Reading an antibody interface one mutation at a time

The target is a winged helix DNA-binding domain-containing protein, and the chain shown may be only one domain of it. Winged helix domains are compact folds best known for binding DNA.

Target sequence: MSDPQVPPALDKEIHHPTRLTVAAFLSGCAEAEFSAVRDYCGVSDSVLSKTVTALEKAGYVSVRKGYFGKRPRTWLSLTFTGRRALAAHLAALEQIAGAARRAGAEGAPPEA

The binder is an antibody Fv, a heavy-chain variable domain paired with a light-chain one. Residues are numbered straight along each chain, not by an antibody scheme.

Starting design: VH: EVQLQQSGPELVQPGASVKISCKTSGYSLTIFMIHWVKQSHGKSLEWIGGINTVFGGTSYKQSFKDKATLTVDKSSSTAYMELNSLTSEDSAVYYCATNSGDYWGQGTLVTVSA VL: DILLTQSPAILSVSPGERVSFSCRASQSVGDSLHWFQQRINGSPRLLIEYAAYLASGIPSRFSGSGSGTDFTLTINSVESEDIADYYCQQNYDFPLTFGSGTKLEIK

The predicted pose of the binder on its target:
């Protein structure tokens, strides 16, 4: 974002529908159970597992093993680095979309 | 606590369509996936597909892609499955269920008769 | 599609006996394998999630084991209310699939 004449860079580790959706969901809570995130994304166990592994490798997601009663649970959270990366990625997307809207509005009435 | 209440039995003619409802209720309103399962008389359970209640995205077993249409009405917490072009092979009990199967509807019997 | 093969098709045992149900997957499903009970005229009921963990309200006589491709459900002392069909189901990949079931009968 240092050069206003170049489109902002997108985070390649987040710019995927499932990865973005995981990061966005986790940004709204302190942590979430694996199965809740899976269902929110609408994917299988294996797809979420691969997605979480990729985000963990990028340093964006933290995995905590714990229990609820006698049943093991896997808890997911967005790291501080992940929260910053998501915010930057969303800002970049808005800059791209906003620039296009402003360019397209030159001959159109103002939006109410 | 969570309850899935399905619509009542259907007796229909070949070639018709039917729309089955599945209303969720209870303390948890954060059910993100509803799955649909077919069970023909005396046979195993067969996954038809699932629908994401937040985004409306669907996944279908290949054999059901042209047979079933899944929808959700967020305002009424109700998921729907429409079965089209019914034949005797579609006669079965149809269930809705939450993910992993923690909660199941009571089942909806569909009978396709000549 | 991941095929789940259950064996045997029918188990016939006396009350108090230990019984085991087998489920084999055509490829690894990790621990994403669940067990269901279905009594006559009933909806399926979750018994075991993730291969080994009892669902809420399930009696401790039920247990599960296995990972990868080979899974076992065990009832360590069969009771008359256990007369039912038992199914395994995987949620490792879509499409979700069920085994063909094993019927438990009491002699």
């Amino acid at each position: 974002m240092s050069d206003p004449q170049v489109p902002p860079a997108l985070d390649k580790e987040i710019h995927h529908p499932t990865r973005l959706t995981v990061a966005a969901f986790l940004s709204g809570c302190a942590e979430a159970e694996f199965s809740a995130v899976r269902d929110y994304c609408g994917v299988s166990d294996s797809v979420l597992s691969k997605t979480v592994t990729a985000l963990e490798k990028a340093g964006y997601v933290s995995v905590r093993k714990g229990y609820f009663g006698k049943r093991p649970r896997t808890w997911l959270s967005l790291t501080f680095t992940g929260r910053r990366a998501l915010a930057a990625h969303l800002a970049a997307l808005e800059q791209i979309a906003g620039a296009a809207r402003r360019a397209g509005a030159e001959g159109a009435p103002p939006e109410a | 606590e969570v309850q899935l209440q399905q619509s009542g039995p259907e007796l229909v003619q070949p070639g018709a369509s039917v729309k089955i409802s599945c209303k969720t209720s209870g303390y948890s309103l954060t059910i993100f996936m509803i799955h649909w399962v077919k069970q023909s008389h005396g046979k195993s359970l067969e996954w038809i597909g699932g629908i994401n209640t937040v985004f409306g995205g669907t996944s279908y077993k290949q054999s059901f892609k042209d047979k079933a249409t899944l929808t959700v009405d967020k305002s009424s917490s109700t998921a729907y499955m429409e079965l089209n072009s019914l034949t005797s092979e579609d006669s079965a009990v149809y269930y809705c269920a939450t993910n992993s199967g923690d909660y199941w509807g009571q089942g909806t019997l569909v009978t396709v008769s000549a | 599609d991941i095929l789940l093969t259950q064996s045997p098709a029918i188990l016939s045992v006396s009350p108090g006996e230990r019984v085991s149900f087998s489920c084999r997957a055509s490829q690894s499903v990790g621990d994403s394998l669940h067990w269901f009970q279905q009594r006559i005229n009933g909806s399926p009921r979750l018994l075991i999630e993730y291969a080994a963990y009892l669902a809420s309200g399930i009696p401790s006589r039920f247990s599960g084991s296995g990972s990868g491709t080979d899974f076992t459900l065990t009832i360590n002392s069969v009771e008359s209310e256990d007369i039912a069909d038992y199914y395994c189901q995987q949620n490792y990949d879509f499409p979700l699939t069920f085994g063909s079931g094993t019927k438990l009968e009491i002699k």

The structures here are computed, and so are the binding changes: a model predicts them, and nobody has measured them.

In the starting model, the two chains share a helical patch of the target and the loop after it. Heavy-chain Phe32, Met33, Val54 and Phe55 lie against a surface that includes the target's Phe25, Asp39 and Tyr40. Heavy-chain Asn52 and Asn99 add hydrogen bonds there. The light chain covers the neighboring stretch: Ser32, Tyr50 and Asn91 meet the target's Asp45, Tyr92 and Asp93 reach Ser46, and Phe94 sits over Gly42, Val43 and Ser44. At the edge, light-chain Glu49 forms salt bridges with the target's Arg71 and Arg73, and Tyr53 rests on Pro72.

Each variant below is built on the best design so far, called the parent.

1. The first variant carries heavy-chain N99H, in CDR-H3. In the parent, Asn99 hydrogen-bonds to the target's Asp39 and packs against it. It is N99H whose consequences for binding are predicted here: binding holds, and the parent stays. His99 keeps both contacts with Asp39 and also leans on Arg38. Since histidine is polar too, it can probably stand in for asparagine at this spot.

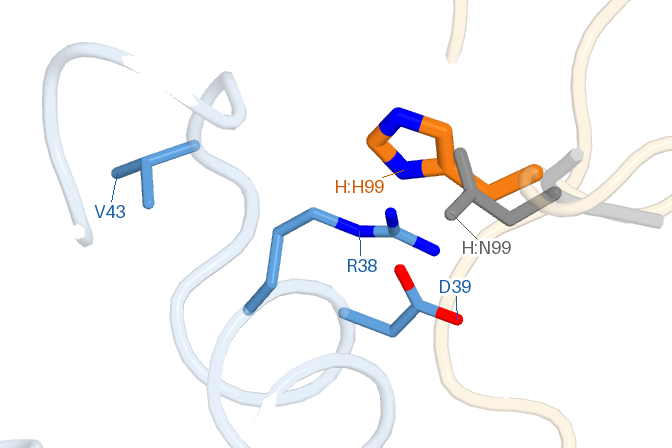
Heavy-chain N99H near the target's Arg38, Asp39 and Val43, with the old side chain in gray, the new one in orange and the target's residues in blue. These views use one predicted model apiece and draw its polar contacts as dashes; the discussion ignores those that don't recur across predictions.

2. The next variant combines heavy-chain N52G/F55Y with light-chain Y50F/S56P. Asn52 hydrogen-bonds to the backbone of the target's Asp39 and Tyr40, Phe55 packs on Thr21 and Tyr40, and light-chain Tyr50 hydrogen-bonds to Arg38 and Asp45. Ser56 only grazes Arg71. The predicted affinity of this variant, set against the parent, comes out far behind, so none of the four is kept. The whole binding pose shifts. Gly52 has no side chain to hydrogen-bond with, and Phe50 has lost the hydroxyl of tyrosine and now sits on the target's Phe80 and Arg84. Tyr55 picks up new contacts around Gly28 and Tyr40, but they don't make up the deficit. The lost polar contacts may explain the drop, though the four mutations can't be separated.

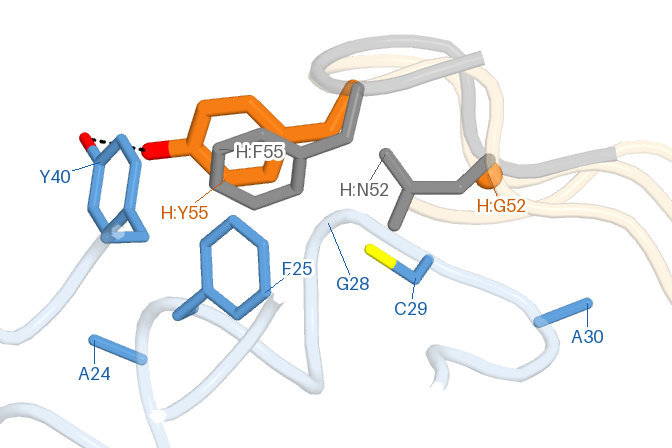
Heavy-chain N52G and F55Y near the target's Phe25, Gly28, Cys29 and Tyr40, with the old binder laid onto the new pose.

3. Here heavy-chain M33N joins light-chain S32K/L54Q/N91Y. Met33 packs on the target's Asp39 and Gly42, Ser32 hydrogen-bonds to Asp45, Asn91 pairs with Asp45 backbone to backbone, and Leu54 has only a slight contact with Arg71. If these four are applied to the binder, binding is predicted to go down sharply, and the parent stays. Asn33 gains a hydrogen bond to the backbone of Asp39. Lys32 still lies against Asp45 but without the hydrogen bond, and Tyr91 gives up its backbone pairing and moves onto Arg38. Contacts made by heavy-chain Phe32 and Asn99 and light-chain Tyr50 thin out as well. Losing so much around Asp45 probably hurts, but no single mutation can be blamed.

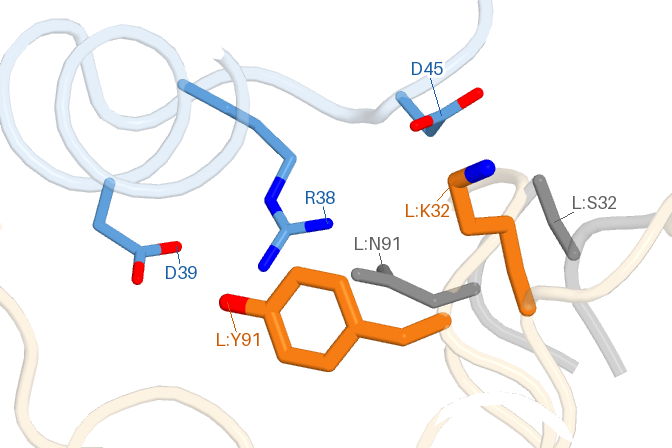
Light-chain S32K and N91Y near the target's Arg38, Asp39 and Asp45.

4. Light-chain F94M is a single change in CDR-L3. Phe94 covers the target's Gly42, Val43 and Ser44, the loop between the two chains' main contact areas. The predicted affinity of the binder for the target following F94M, with the parent as reference, decreases, and phenylalanine stays. Met94 has only light contact with Val43 and Ser44, and heavy-chain Asn52 loses its hydrogen bond to the backbone of Asp39. The likely reason is that a flexible methionine covers this loop less well than a broad aromatic ring.

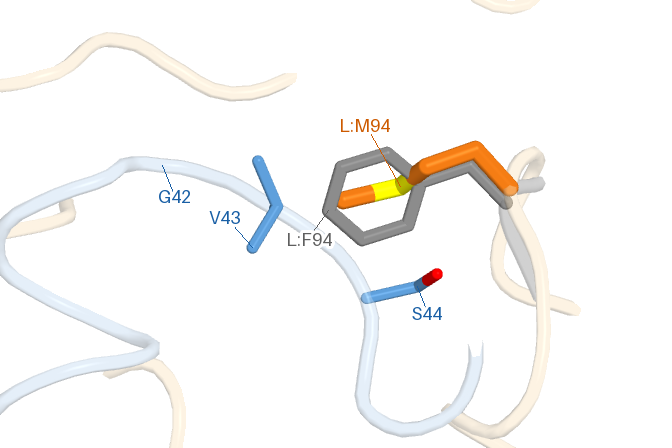
Light-chain F94M near the target's Gly42, Val43 and Ser44.

5. This variant pairs two heavy-chain mutations, S59G/N99E. Ser59 has no steady contact with the target, while Asn99 hydrogen-bonds to and packs on Asp39. It is S59G/N99E whose consequences are modelled here: binding worsens greatly, and the parent is unchanged. Glu99 does form a salt bridge with the target's Arg38, yet it also sits close to Asp39, which carries the same negative charge. That repulsion plausibly outweighs the salt bridge. Gly59 touches nothing, as Ser59 did, though its share isn't tested separately.

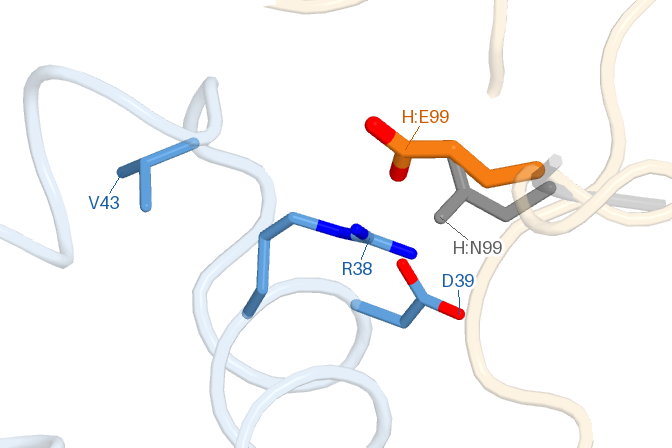
Heavy-chain N99E near the target's Arg38, Asp39 and Val43.

6. Two neighbors in CDR-L3 change together in light-chain Y92K/D93F. Tyr92 packs on the target's Ser46, and its backbone hydrogen-bonds to Ser44 and Ser46. Asp93 adds a hydrogen bond to Ser46. The affinity predicted for the Y92K/D93F variant comes out far behind the parent's, so both original residues stay. The model can't place this variant reliably on the target, so there are no new contacts to interpret, and the contacts can't say which mutation does the damage.

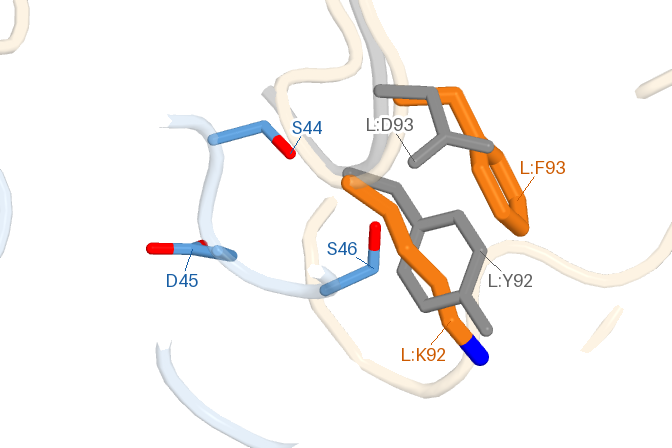
Light-chain Y92K and D93F laid onto the earlier design's pose, near the target's Ser44, Asp45 and Ser46.

7. Heavy-chain F55Y returns, now with light-chain Y92S. Phe55 packs on the target's Thr21 and Tyr40, and Tyr92 makes the contacts with Ser44 and Ser46 just described. If F55Y/Y92S is applied to the binder, the model expects binding to go down, and neither mutation is kept. Tyr55 stays on Tyr40 and hydrogen-bonds to it. Ser92 keeps the backbone hydrogen bonds but no longer packs on Ser46. The smaller side chain at 92 may account for the loss, although F55Y could contribute too.

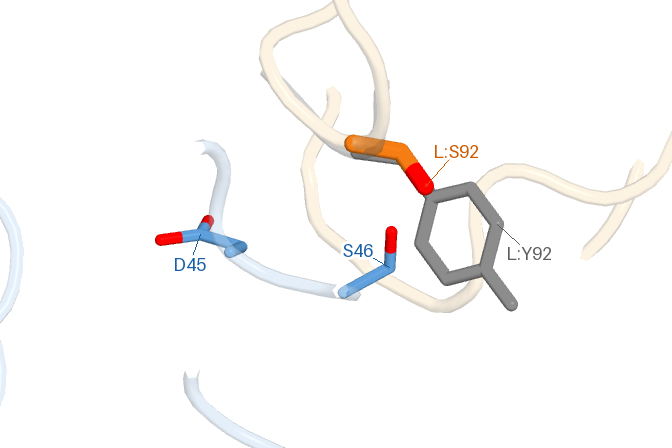
Light-chain Y92S near the target's Asp45 and Ser46.

8. Light-chain S32P changes one residue in CDR-L1. Ser32 both hydrogen-bonds to the target's Asp45 and packs on it. Predicted affinity following S32P, measured against the parent, decreases, and serine stays. Pro32 still packs on Asp45 but can't replace the hydroxyl's hydrogen bond. Light-chain Tyr50 and Asn91 lose their hydrogen bonds to Asp45 as well, while Tyr53 gains a contact with Lys70. Asp45 is charged, so the loss of polar partners around it is a reasonable explanation.

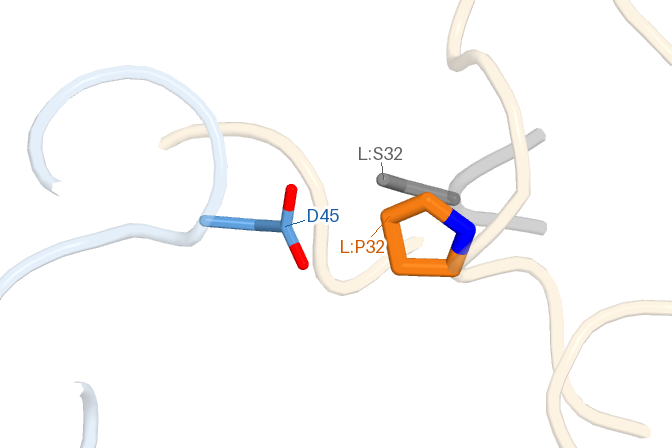
Light-chain S32P near the target's Asp45.

9. Heavy-chain S100N sits in CDR-H3, next to Asn99. Ser100 has no steady contact with the target. It is S100N whose predicted consequences come next: binding improves, and this variant becomes the parent. Asn100 hydrogen-bonds to the target's Arg38, while neighboring Asn99 gives up its hydrogen bond to Asp39 and most of its packing there. The longer polar side chain probably earns its place by reaching the arginine.

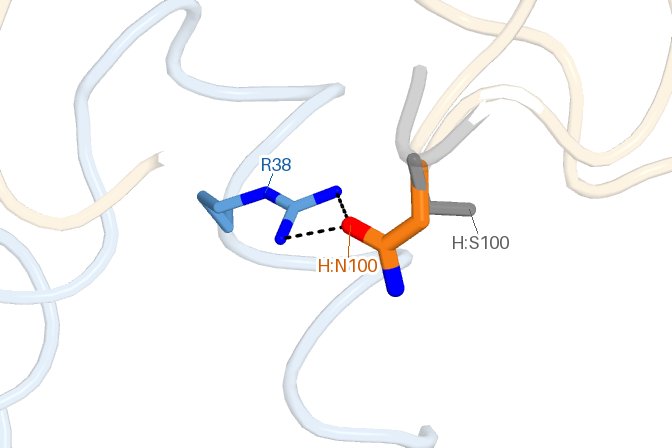
Heavy-chain S100N near the target's Arg38.

10. Light-chain D93E lengthens an acidic side chain by one carbon. Asp93 hydrogen-bonds to the target's Ser46. The computed affinity of the D93E variant, set against the new parent, comes out even, and aspartate stays. Glu93 only brushes Ser44 and Ser46, so the hydrogen bond is gone at no visible cost. It seems to matter little to the prediction.

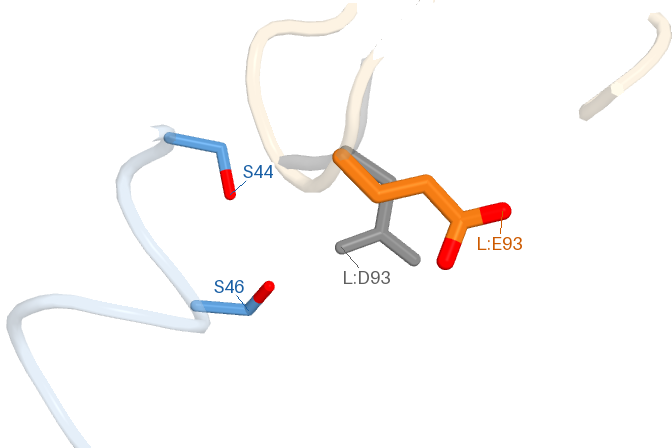
Light-chain D93E near the target's Ser44 and Ser46.

11. Heavy-chain N100G removes the side chain that S100N brought in, the one hydrogen-bonded to the target's Arg38. If N100G is applied to the binder, binding is predicted to go down, so Asn100 stays. Gly100 has no steady contact. Asn99 regains its hydrogen bond and packing on Asp39, but light-chain Phe94 loses its contact with Gly42. This fits the idea that the Arg38 contact is worth more than the one Asn99 makes with Asp39.

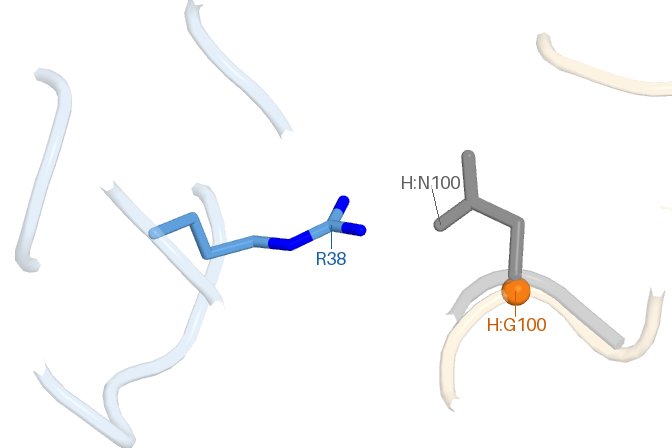
Heavy-chain N100G near the target's Arg38.

12. Four mutations arrive together: heavy-chain N100F/D102N and light-chain S32Y/L54M. Asn100 holds Arg38, Ser32 holds Asp45, Leu54 makes slight contact with Arg71, and Asp102 touches nothing steadily. Predicted affinity following this set, with the parent as reference, decreases by a large margin, and all four are dropped. The model gives no dependable placement, so the contacts can't explain the result. Phenylalanine at 100 does lack the polar group that asparagine uses.

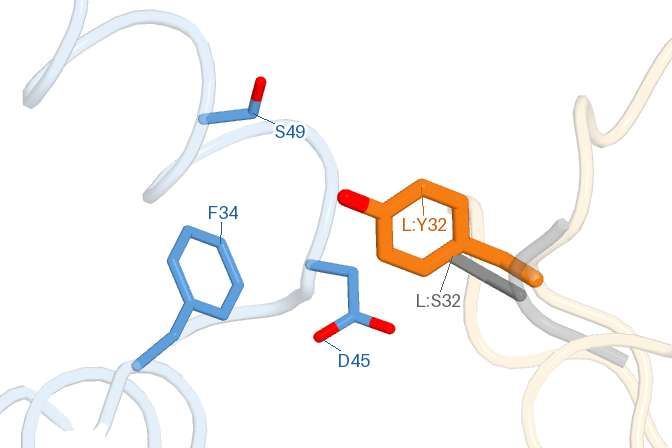
Light-chain S32Y laid onto the earlier design's pose, near the target's Phe34, Asp45 and Ser49.

13. Light-chain S56G trims a residue in CDR-L2 that only grazes the target's Arg71. It is S56G whose consequences are predicted here: binding holds, and serine stays. Gly56 grazes Arg71 in the same way. A side chain with so little contact probably has little to lose.

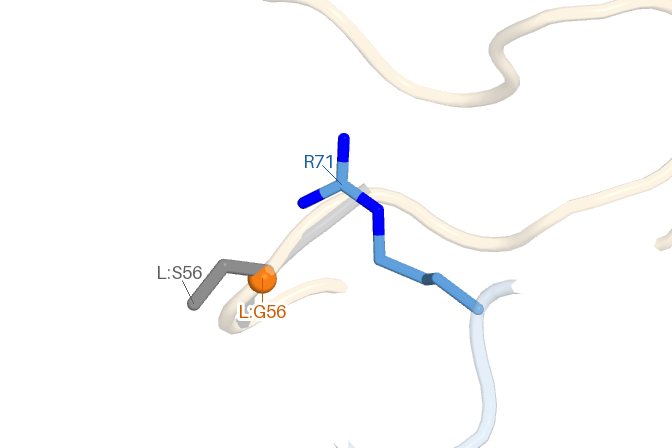
Light-chain S56G near the target's Arg71.

14. Two heavy-chain mutations in CDR-H2 come together, N52Q/G57K. Asn52 hydrogen-bonds to the backbone of the target's Asp39 and Tyr40, while Gly57 has no steady contact. The predicted affinity of the N52Q/G57K variant comes out ahead of the parent's, and both mutations carry forward. Gln52 keeps a hydrogen bond to the backbone of Tyr40 and now packs on that residue too, and Lys57 hydrogen-bonds to the backbone of Cys41. Longer polar side chains probably find more to hold here, though the credit can't be divided between them.

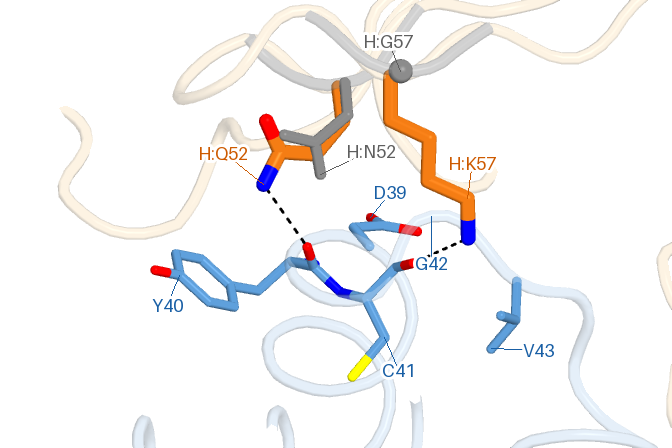
Heavy-chain N52Q and G57K near the target's Asp39, Tyr40, Cys41, Gly42 and Val43.

15. Light-chain Y53N/D93E pairs a new mutation with one seen before. Tyr53 packs on the target's Pro72, and Asp93 hydrogen-bonds to Ser46. If Y53N/D93E is applied to the binder, the model expects binding to stay flat, and the parent keeps both of its residues. Asn53 still packs on Pro72, Glu93 again only skims Ser44 and Ser46, and heavy-chain Thr30 loses a contact with Ala36. The ring at 53 appears dispensable, since the smaller residue keeps the same contact.

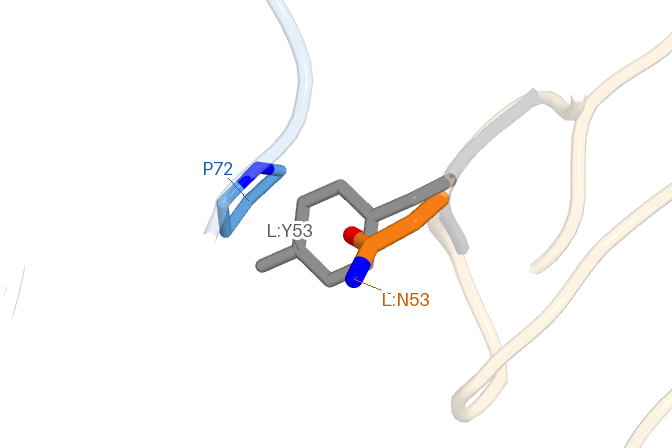
Light-chain Y53N near the target's Pro72.

16. Heavy-chain Q52N, a return to the starting residue, comes with light-chain F94M. Gln52 packs on the target's Tyr40 and hydrogen-bonds to its backbone, and Phe94 covers Gly42, Val43 and Ser44. Predicted affinity following Q52N/F94M decreases relative to the parent, so Gln52 and Phe94 stay. Asn52 regains its hydrogen bonds to the backbone of Asp39 and Tyr40 but not the packing, Met94 has only thin contact with the loop, and heavy-chain Met33 loses Gly42. Weaker cover of the loop is a likely cause, as F94M also lowered predicted binding by itself. The part played by Q52N remains open.

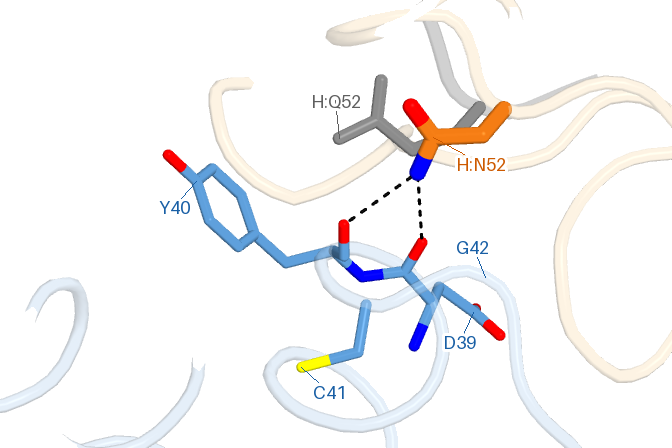
Heavy-chain Q52N near the target's Asp39, Tyr40, Cys41 and Gly42.

17. This variant joins heavy-chain N99G to light-chain Y53N/A55M/N91G. Asn99 by now has only faint contact with the target's Arg38 and Asp39, Tyr53 packs on Pro72, Ala55 grazes Arg71, and Asn91 pairs with Asp45 through its backbone. It is this set of four whose modelled consequences close the series: binding improves, and all four are kept. Met55 now packs on Arg71, Asn53 stays on Pro72, and Gly91 retains the backbone pairing. The larger side chain at 55 may help, but the gain belongs to the group.

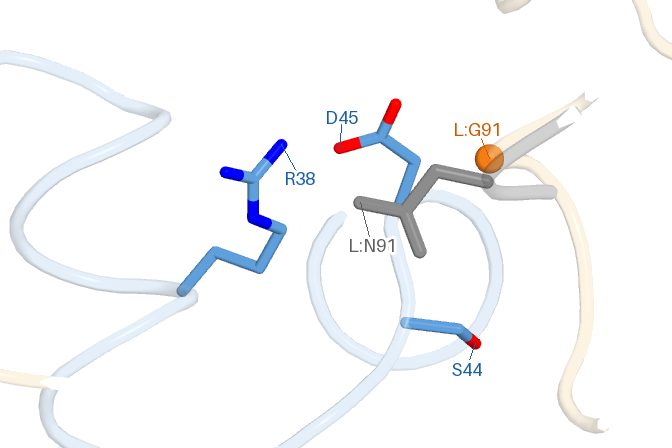
Light-chain N91G near the target's Arg38, Ser44 and Asp45.

That last variant is the overall best, and its predicted binding is far better than that of the starting design. It carries heavy-chain N52Q/G57K/N99G/S100N and light-chain Y53N/A55M/N91G.

Final design: VH: EVQLQQSGPELVQPGASVKISCKTSGYSLTIFMIHWVKQSHGKSLEWIGGIQTVFGKTSYKQSFKDKATLTVDKSSSTAYMELNSLTSEDSAVYYCATGNGDYWGQGTLVTVSA VL: DILLTQSPAILSVSPGERVSFSCRASQSVGDSLHWFQQRINGSPRLLIEYAANLMSGIPSRFSGSGSGTDFTLTINSVESEDIADYYCQQGYDFPLTFGSGTKLEIK

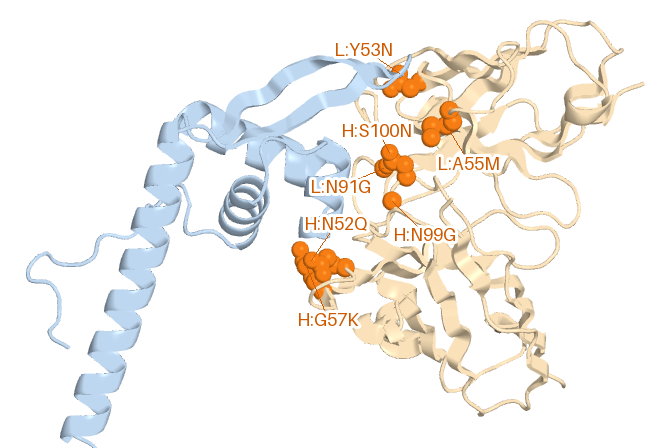
The whole final complex, with the target in pale blue, the binder in pale orange and the side chains that differ from the start as orange spheres.

What does this target want from a binder? The predictions favor a broad aromatic at light-chain 94, over the target's Gly42 to Ser44 loop; methionine there lowers predicted binding alone and in company. They favor a small polar residue at light-chain 32, beside Asp45. Proline costs binding by itself, while lysine and tyrosine appear only in losing groups. At heavy-chain 100, asparagine suits the target's Arg38, and both serine and glycine do worse.

Other lessons are softer. Glutamine at heavy-chain 52 and lysine at 57 go with a gain, but only as a pair. Tyrosine at light-chain 92 looks worth keeping, since both replacements fail, each alongside another mutation. Light-chain 91 seems to need its backbone pairing with Asp45 more than its side chain: glycine keeps that pairing in a winning group, and tyrosine loses it in a losing one.

Some positions are forgiving. Light-chain 93 accepts glutamate, 56 accepts glycine, and 53 accepts asparagine. Heavy-chain 99 tolerates histidine, and glycine there is part of the best design. Glutamate at 99 is best avoided, because it brings a negative charge close to the target's Asp39.